The target is the L,D-transpeptidase catalytic domain from Hymenobacter.

Target sequence: MCKMLKHFLSAFPLTAGLLLALVSCNETGSSQAAAGSPEPPFVPAAGTTATGTATNTPGAPTPDSLHLISPGRAGRLRLGMTEKKLLAVVPAGQLRRTTYQDKGLTLPAYEMTDAQQPAAPATILHLIGDSTHGYILRRIRIYDPQYRTAEGIGVGSPFGAARQNLGLTKVRPTPAGFAAVSGQVQMAWVIDPNSLPTKHPEEMNSADIPPAARITGVLLYR

Starting minibinder sequence: NIRAKILIRIIRFYLEQHPVSDSVRARMESVLARVQAFDGAGGDDSDVYEGFFSELYDLFEEAQQ

The predicted pose of the binder on its target:
């Protein structure tokens, strides 16, 4: 029997050759001009290039296993894991311990920086529990565009791609912003409020959100 | 069933994009086949799907060592 030849071509659909464009990153809450400002902040991990190809194909940036989003899991992080396990799988230099509020309780959190792209927006890890029984990972808030689902969907993706592939049927406010929810898999997709046609998005359903609206965060909860 | 759809996509994506040992590959393919069979039979039990996700994620952890 012949051995299977594993000559898989190394297709890397990369927009190469772009230098940094952060000559001035201070914008005060308005749409920016192109004067040294990068494209919207959810540029892929390739050093925040100013290519502006945000309408890119869903399959172009392929996540490695450490940036794969799946229900209840992102890379090596799995909802329900203990804080001890979290500290064992994430190098200490990538974590900054902080807190968050939940119904008047102060609970521990981590800001997790990316080892390869430290300038990428940190991932926020919310813990729940107490000092007697220990803490577990309760929620993951992803703002780093390097994280993608198997369908290629993540921060910076158009909402229409998520709706088509991930069963988004309901929209609601969350502590992280207005989001569309895949409730059967407990994932939510934060929508750029500037992409919405109304100040009262809580009255919308998924079909009312413009397909070109941008995803600004991915929420894994419970 | 959306959970079956997502499981099938994740497994196929992972096997196409990431090198894994022959043992891990065979076990991921086993999960894939069982998800397809359960979904094809009209299965909708959330505990069964939770089991599939748990098994898959244990394999992902093994593959990432």
């Amino acid at each position: 029997m012949c051995k299977m030849l594993k000559h898989f071509l190394s297709a890397f659909p990369l927009t190469a050759g772009l230098l940094l464009a952060l000559v001035s990153c201070n914008e005060t809450g308005s749409s920016q001009a192109a004067a040294g400002s990068p494209e919207p902040p959810f540029v892929p991990a390739a050093g925040t290039t100013a290519t502006g190809t945000a309408t890119n194909t869903p399959g172009a940036p392929t996540p490695d296993s450490l940036h794969l989003i799946s229900p209840g899991r992102a890379g090596r992080l799995r909802l329900g894991m203990t804080e001890k396990k979290l500290l064992a799988v994430v190098p200490a230099g990538q974590l900054r311990r902080t807190t968050y509020q939940d119904k008047g309780l102060t609970l521990p959190a981590y800001e997790m920086t990316d080892a390869q792209q430290p300038a990428a927006p940190a991932t926020i890890l919310h813990l729940i529990g107490d000092s007697t029984h220990g803490y577990i990972l309760r929620r993951i808030r992803i703002y780093d565009p390097q994280y993608r689902t198997a369908e290629g969907i993540g921060v910076g993706s158009p909402f229409g791609a998520a709706r088509q592939n991930l069963g988004l049927t309901k929209v609601r406010p969350t502590p992280a912003g207005f989001a569309a929810v895949s409730g059967q898999v407990q994932m939510a997709w934060v929508i750029d409020p500037n992409s919405l046609p109304t100040k009262h998005p809580e009255e919308m359903n998924s079909a009312d959100i413009p397909p070109a609206a941008r995803i600004t965060g991915v929420l894994l909860y419970r | 069933n959306i959970r079956a759809k997502i499981l099938i996509r994740i497994i196929r994506f992972y096997l196409e994009q990431h090198p894994v040992s022959d043992s891990v590959r065979a076990r991921m393919e086993s999960v894939l086949a069982r998800v397809q069979a359960f979904d094809g039979a009209g299965g909708d039990d959330s505990d069964v799907y939770e089991g599939f996700f748990s098994e898959l994620y244990d394999l992902f952890e093994e593959a990432q060592q």

Every structure described here, and every gain, loss or lack of change, is a computational estimate rather than a measurement.

With the starting design as the baseline, the first mutant combines I6V and S54D, and it ranks far worse. Binder I6, in helix 1, rests against target P71, L166 and V185, while binder S54, in helix 3, hydrogen-bonds to target R78. The mutant cannot be placed reliably on the target, so its contacts are unknown. Valine may be too short for the hydrophobic patch, but the two substitutions' effects cannot be separated.

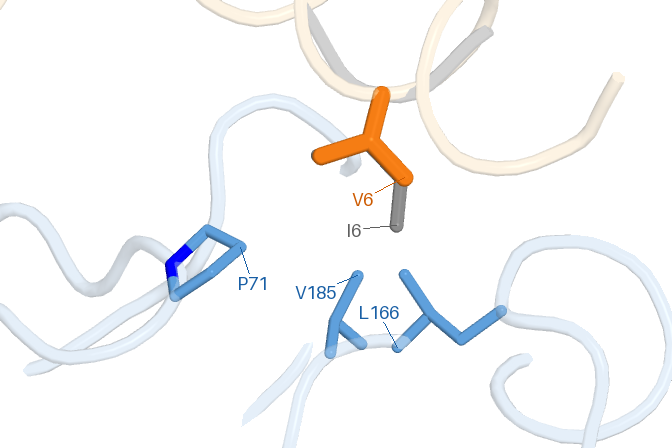
I6V is overlaid on the baseline pose, with the old side chain gray, the new one orange, and target P71, L166 and V185 blue. Here and below, any dashes link polar atoms that lie close in one sampled model; the text follows the consensus of the predictions, so the two can differ.

R9L makes predicted affinity fall sharply. In helix 1 of the baseline, R9 forms a salt bridge with target E151 and hydrogen-bonds to the side chain and backbone of target N165. Leucine offers neither charge nor side-chain hydrogen bonds, which probably explains why no dependable binding mode emerges.

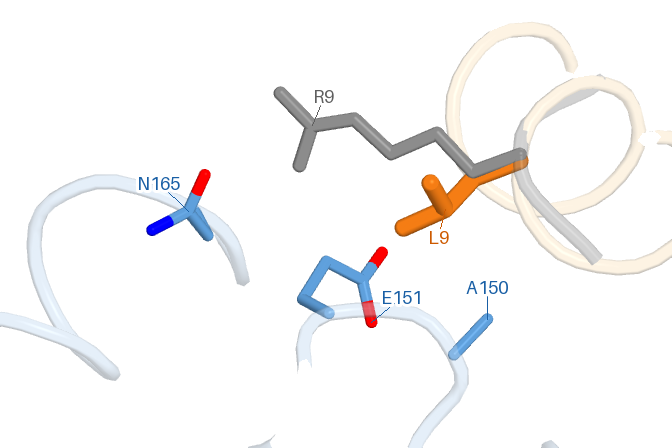
R9L is shown on the baseline pose beside target A150, E151 and N165.

The H18Y mutant ranks far worse. Binder H18 sits in the loop after helix 1 and touches target D64 and S65; with tyrosine there, the binder's placement becomes uncertain. The extra length or the hydroxyl may be hard to accommodate against this target loop.

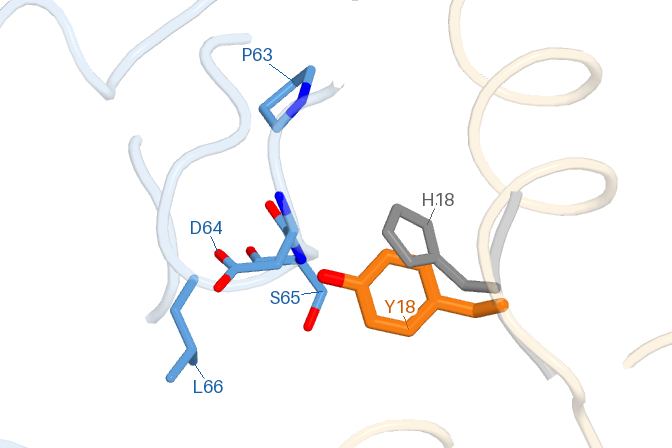
H18Y is laid onto the baseline pose near target P63, D64, S65 and L66.

At the same position, H18N is predicted to be severely damaging, and the model settles on no clear complex. Asparagine is polar like histidine, but may lack the ring surface needed to cover target D64 and S65. The tyrosine result shows that a ring alone is not enough.

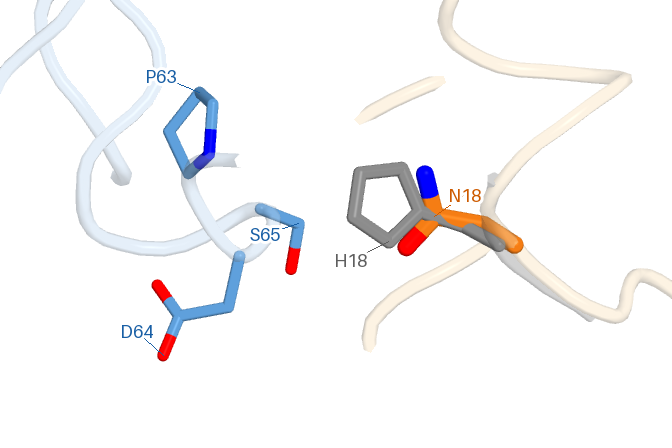
H18N appears on the baseline pose with target P63, D64 and S65.

Pairing F13N with Y57R gives much lower predicted affinity. Binder F13, in helix 1, lies against target T62, P63, L68 and A150. Binder Y57, in helix 3, contacts target S70, P71, R73 and R78, with hydrogen bonds to S70 and the P71 backbone. The mutant removes both rings and has no trustworthy pose; either loss could be responsible.

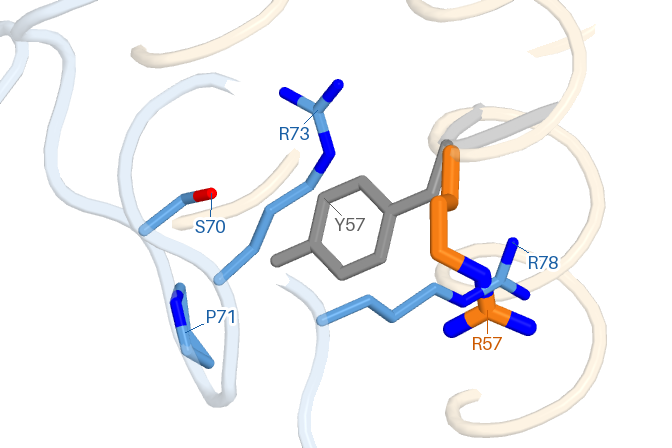
Y57R is superimposed on the baseline pose among target S70, P71, R73 and R78.

The double mutant Q17E and Q64M ranks far worse. Binder Q17, in helix 1, touches target T62. Binder Q64, late in helix 3, hydrogen-bonds to target R73 and the S65 backbone, and through its own backbone to target R76. Methionine cannot reproduce the amide's bonds, but with no reliable structure and a new charge at position 17, the cause stays open.

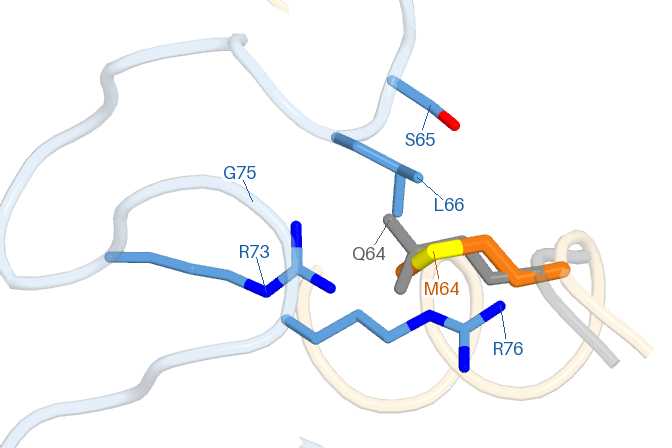
Q64M is drawn on the baseline pose with target S65, L66, R73, G75 and R76.

With R3H and Y57F together, predicted affinity falls steeply. Binder R3, in helix 1, only grazes target Q184 and V185. Phenylalanine at binder position 57 keeps the ring but lacks the hydroxyl for bonding to target S70 and the P71 backbone. That loss is a plausible cause, although the mutant's contacts are unresolved and R3H may also contribute.

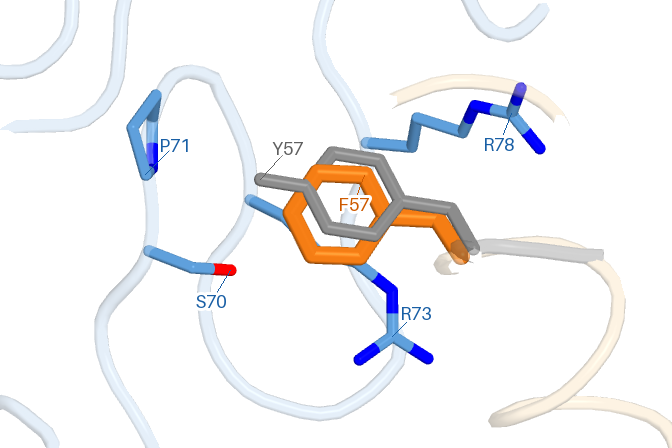
Y57F is overlaid on the baseline pose beside target S70, P71, R73 and R78.

F53M is predicted to be highly damaging. Binder F53, in helix 3, lies on target P71, and aromatic faces generally pair well with proline rings. Methionine leaves the binding mode undefined, suggesting that a flexible hydrophobic chain is a poor stand-in for a flat, rigid one.

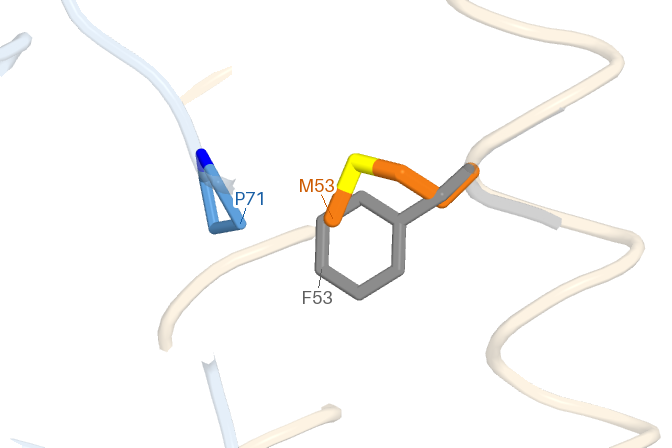
F53M is shown on the baseline pose next to target P71.

Combining Y14M and F53V ranks far worse, again without a credible complex. In the baseline, Y14 of helix 1 touches target S65. Valine at binder position 53 may fall short of target P71, consistent with a preference for a ring there, but Y14M could share the blame.

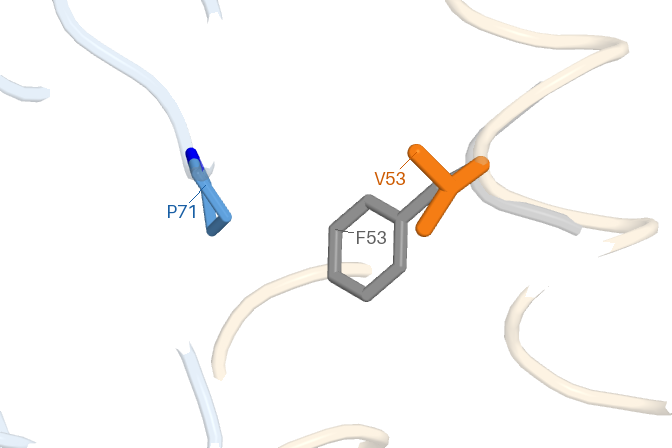
F53V is laid onto the baseline pose with target P71.

Predicted affinity is much lower for Y57K, and the binder finds no well-defined position. Lysine gives up the ring and hydroxyl that engage target S70 and P71, and brings positive charge toward target R73 and R78. Lost packing and repulsion are both likely. Because it comes alone, this substitution shows that binder position 57 matters in its own right.

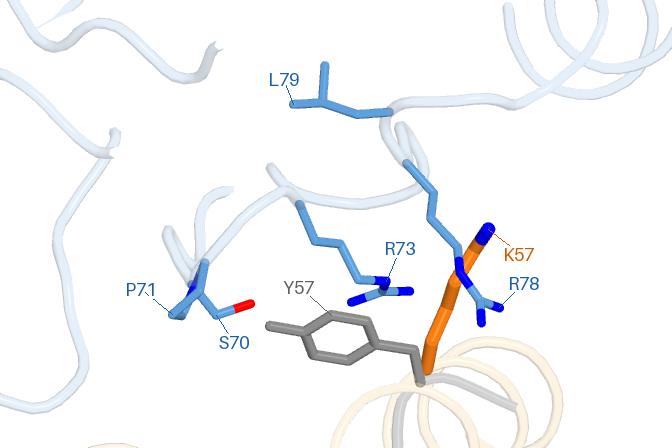
Y57K appears on the baseline pose among target S70, P71, R73, R78 and L79.

E61D, still made on the starting design, ranks better. Binder E61, in helix 3, forms a salt bridge with target K85. Aspartate keeps that partner and, as the binder shifts, also pairs with target R73 and R78. The charge is unchanged, so the shorter side chain presumably positions it better within this basic cluster. This mutant becomes the baseline.

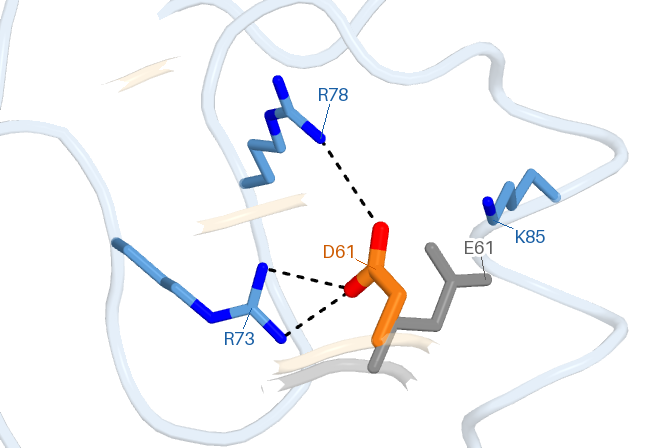
E61D is shown with target R73, R78 and K85.

When I10L is added, the modelled interface improves. Binder I10, in helix 1, contacts target S70, whereas leucine reaches both S70 and L68. The two side chains are the same size, but leucine branches farther from the backbone, which seems to put its hydrophobic tip within reach of target L68. The baseline now carries I10L and E61D.

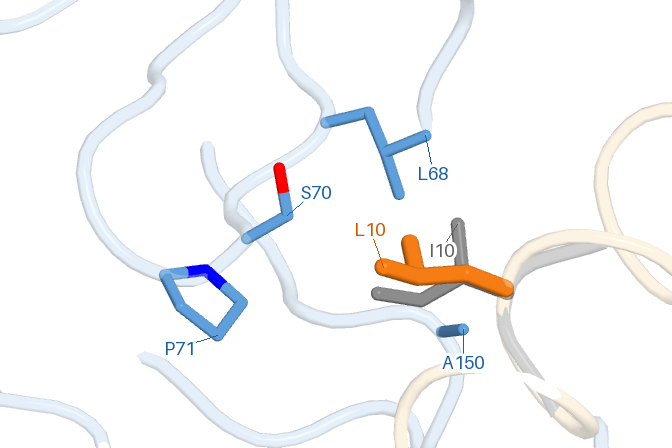
I10L is drawn with the old binder laid onto the new pose, near target L68, S70, P71 and A150.

With R3L, the modelled interface deteriorates greatly. Binder R3 makes only glancing contact with target Q184 and V185, and leucine settles more firmly against Q184. However, the binder moves, and helix 3 suffers: S54 loses its hydrogen bond to target R78, Y57 its packing against target P71, and Q64 its backbone hydrogen bond to target R76. A local gain apparently costs more valuable contacts elsewhere, and the substitution is dropped.

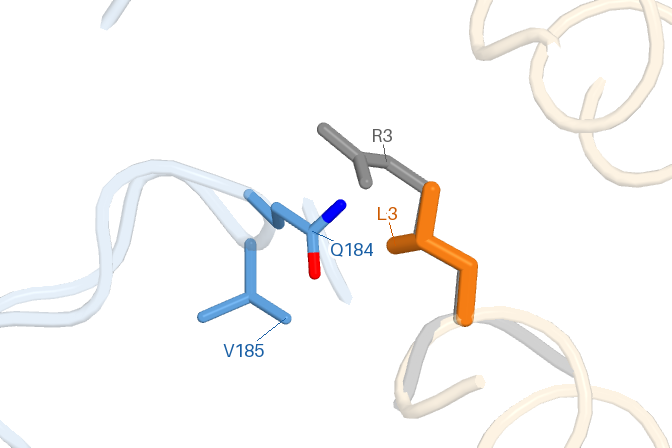
R3L is shown beside target Q184 and V185.

D61Q ranks far worse. In the current baseline, binder D61 forms salt bridges with target R73 and R78. Neutral glutamine cannot make them, and no convincing pose results. Taken with the glutamate comparison, this suggests that the site prefers a side chain that is both short and acidic, and D61 stays.

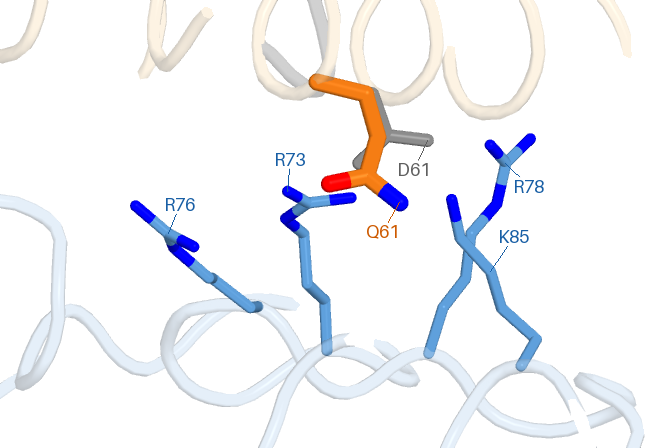
D61Q is overlaid on the baseline pose with target R73, R76, R78 and K85.

Predicted affinity falls with F13I. The ring of binder F13 spans target T62, P63, L68 and A150, but isoleucine retains only A150. Binder Q64 also loses its backbone hydrogen bond to target R76. Hydrophobicity alone appears insufficient to cover this broad patch, and the baseline keeps phenylalanine.

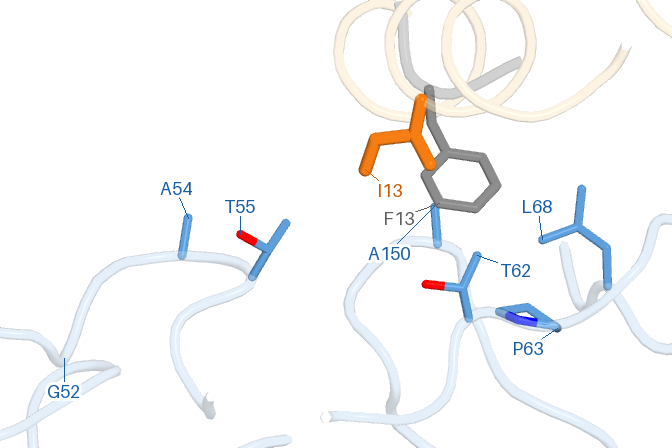
F13I is shown with target residues including T62, P63, L68 and A150.

E16R and H18F together are predicted to be advantageous. Binder position 16, in helix 1, has no persistent target contact as either glutamate or arginine. Binder F18 rests against target D64 and S65, as histidine does in the baseline. The pose shifts, binder Y14 leaves target S65, and binder E50 loses a salt bridge with target R222, so the contacts do not readily explain the gain. A ring without a hydroxyl may suit position 18, but the tyrosine and asparagine mutants come from an earlier baseline, and neither new substitution is tested alone. Both are carried forward.

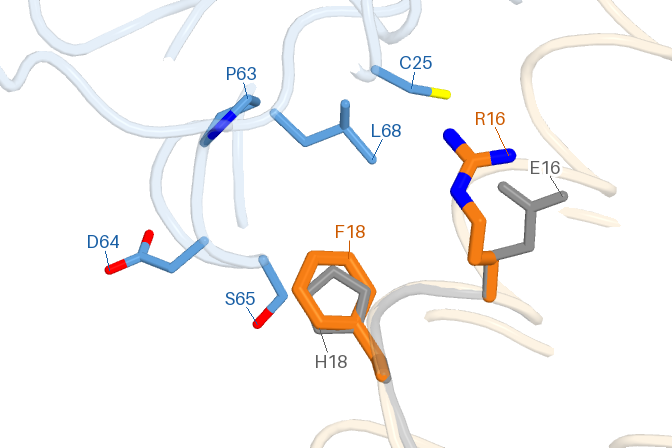
H18F and E16R are drawn with the old binder laid onto the new pose, alongside target C25, P63, D64, S65 and L68.

The best design overall carries I10L, E16R, H18F and E61D. It ranks far better than the start, and its interface is predicted with confidence.

Final sequence: NIRAKILIRLIRFYLRQFPVSDSVRARMESVLARVQAFDGAGGDDSDVYEGFFSELYDLFDEAQQ

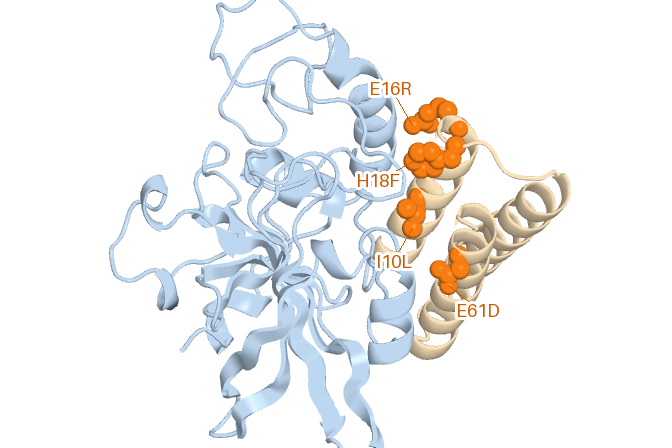
The whole final complex shows the target in pale blue and the binder in pale orange, with side chains that differ from the start as orange spheres.

Against this target, the predictions favor a binder that lays two helices across a surface made mostly of loops. On helix 1, they favor aliphatic side chains, with I2 against target L166 and G167, I6 against target P71 and V185, and leucine at position 10 against target L68 and S70. Of these, only position 10 is tested alone. They also favor arginine at position 9, for target E151 and the N165 backbone, and a broad aromatic ring at position 13. In the following loop, phenylalanine at position 18 does well beside target D64 and S65, at least when accompanied by binder R16.

On helix 3, the predictions favor phenylalanine at position 53 over target P71, and tyrosine at position 57, where it combines packing with hydrogen bonds to target S70 and the P71 backbone. Acidic side chains complement the target's arginines: binder D58 pairs with target R78, and the short D61 with target R73 and R78. Binder S54, F60 and Q64 add contacts with the same arginines.

The predictions argue against removing the rings at binder positions 13, 53 and 57, neutralizing position 9 or 61, and placing a positive charge at position 57. They also disfavor tyrosine or asparagine at position 18, and leucine at position 3, where closer local packing comes with lost contacts along helix 3.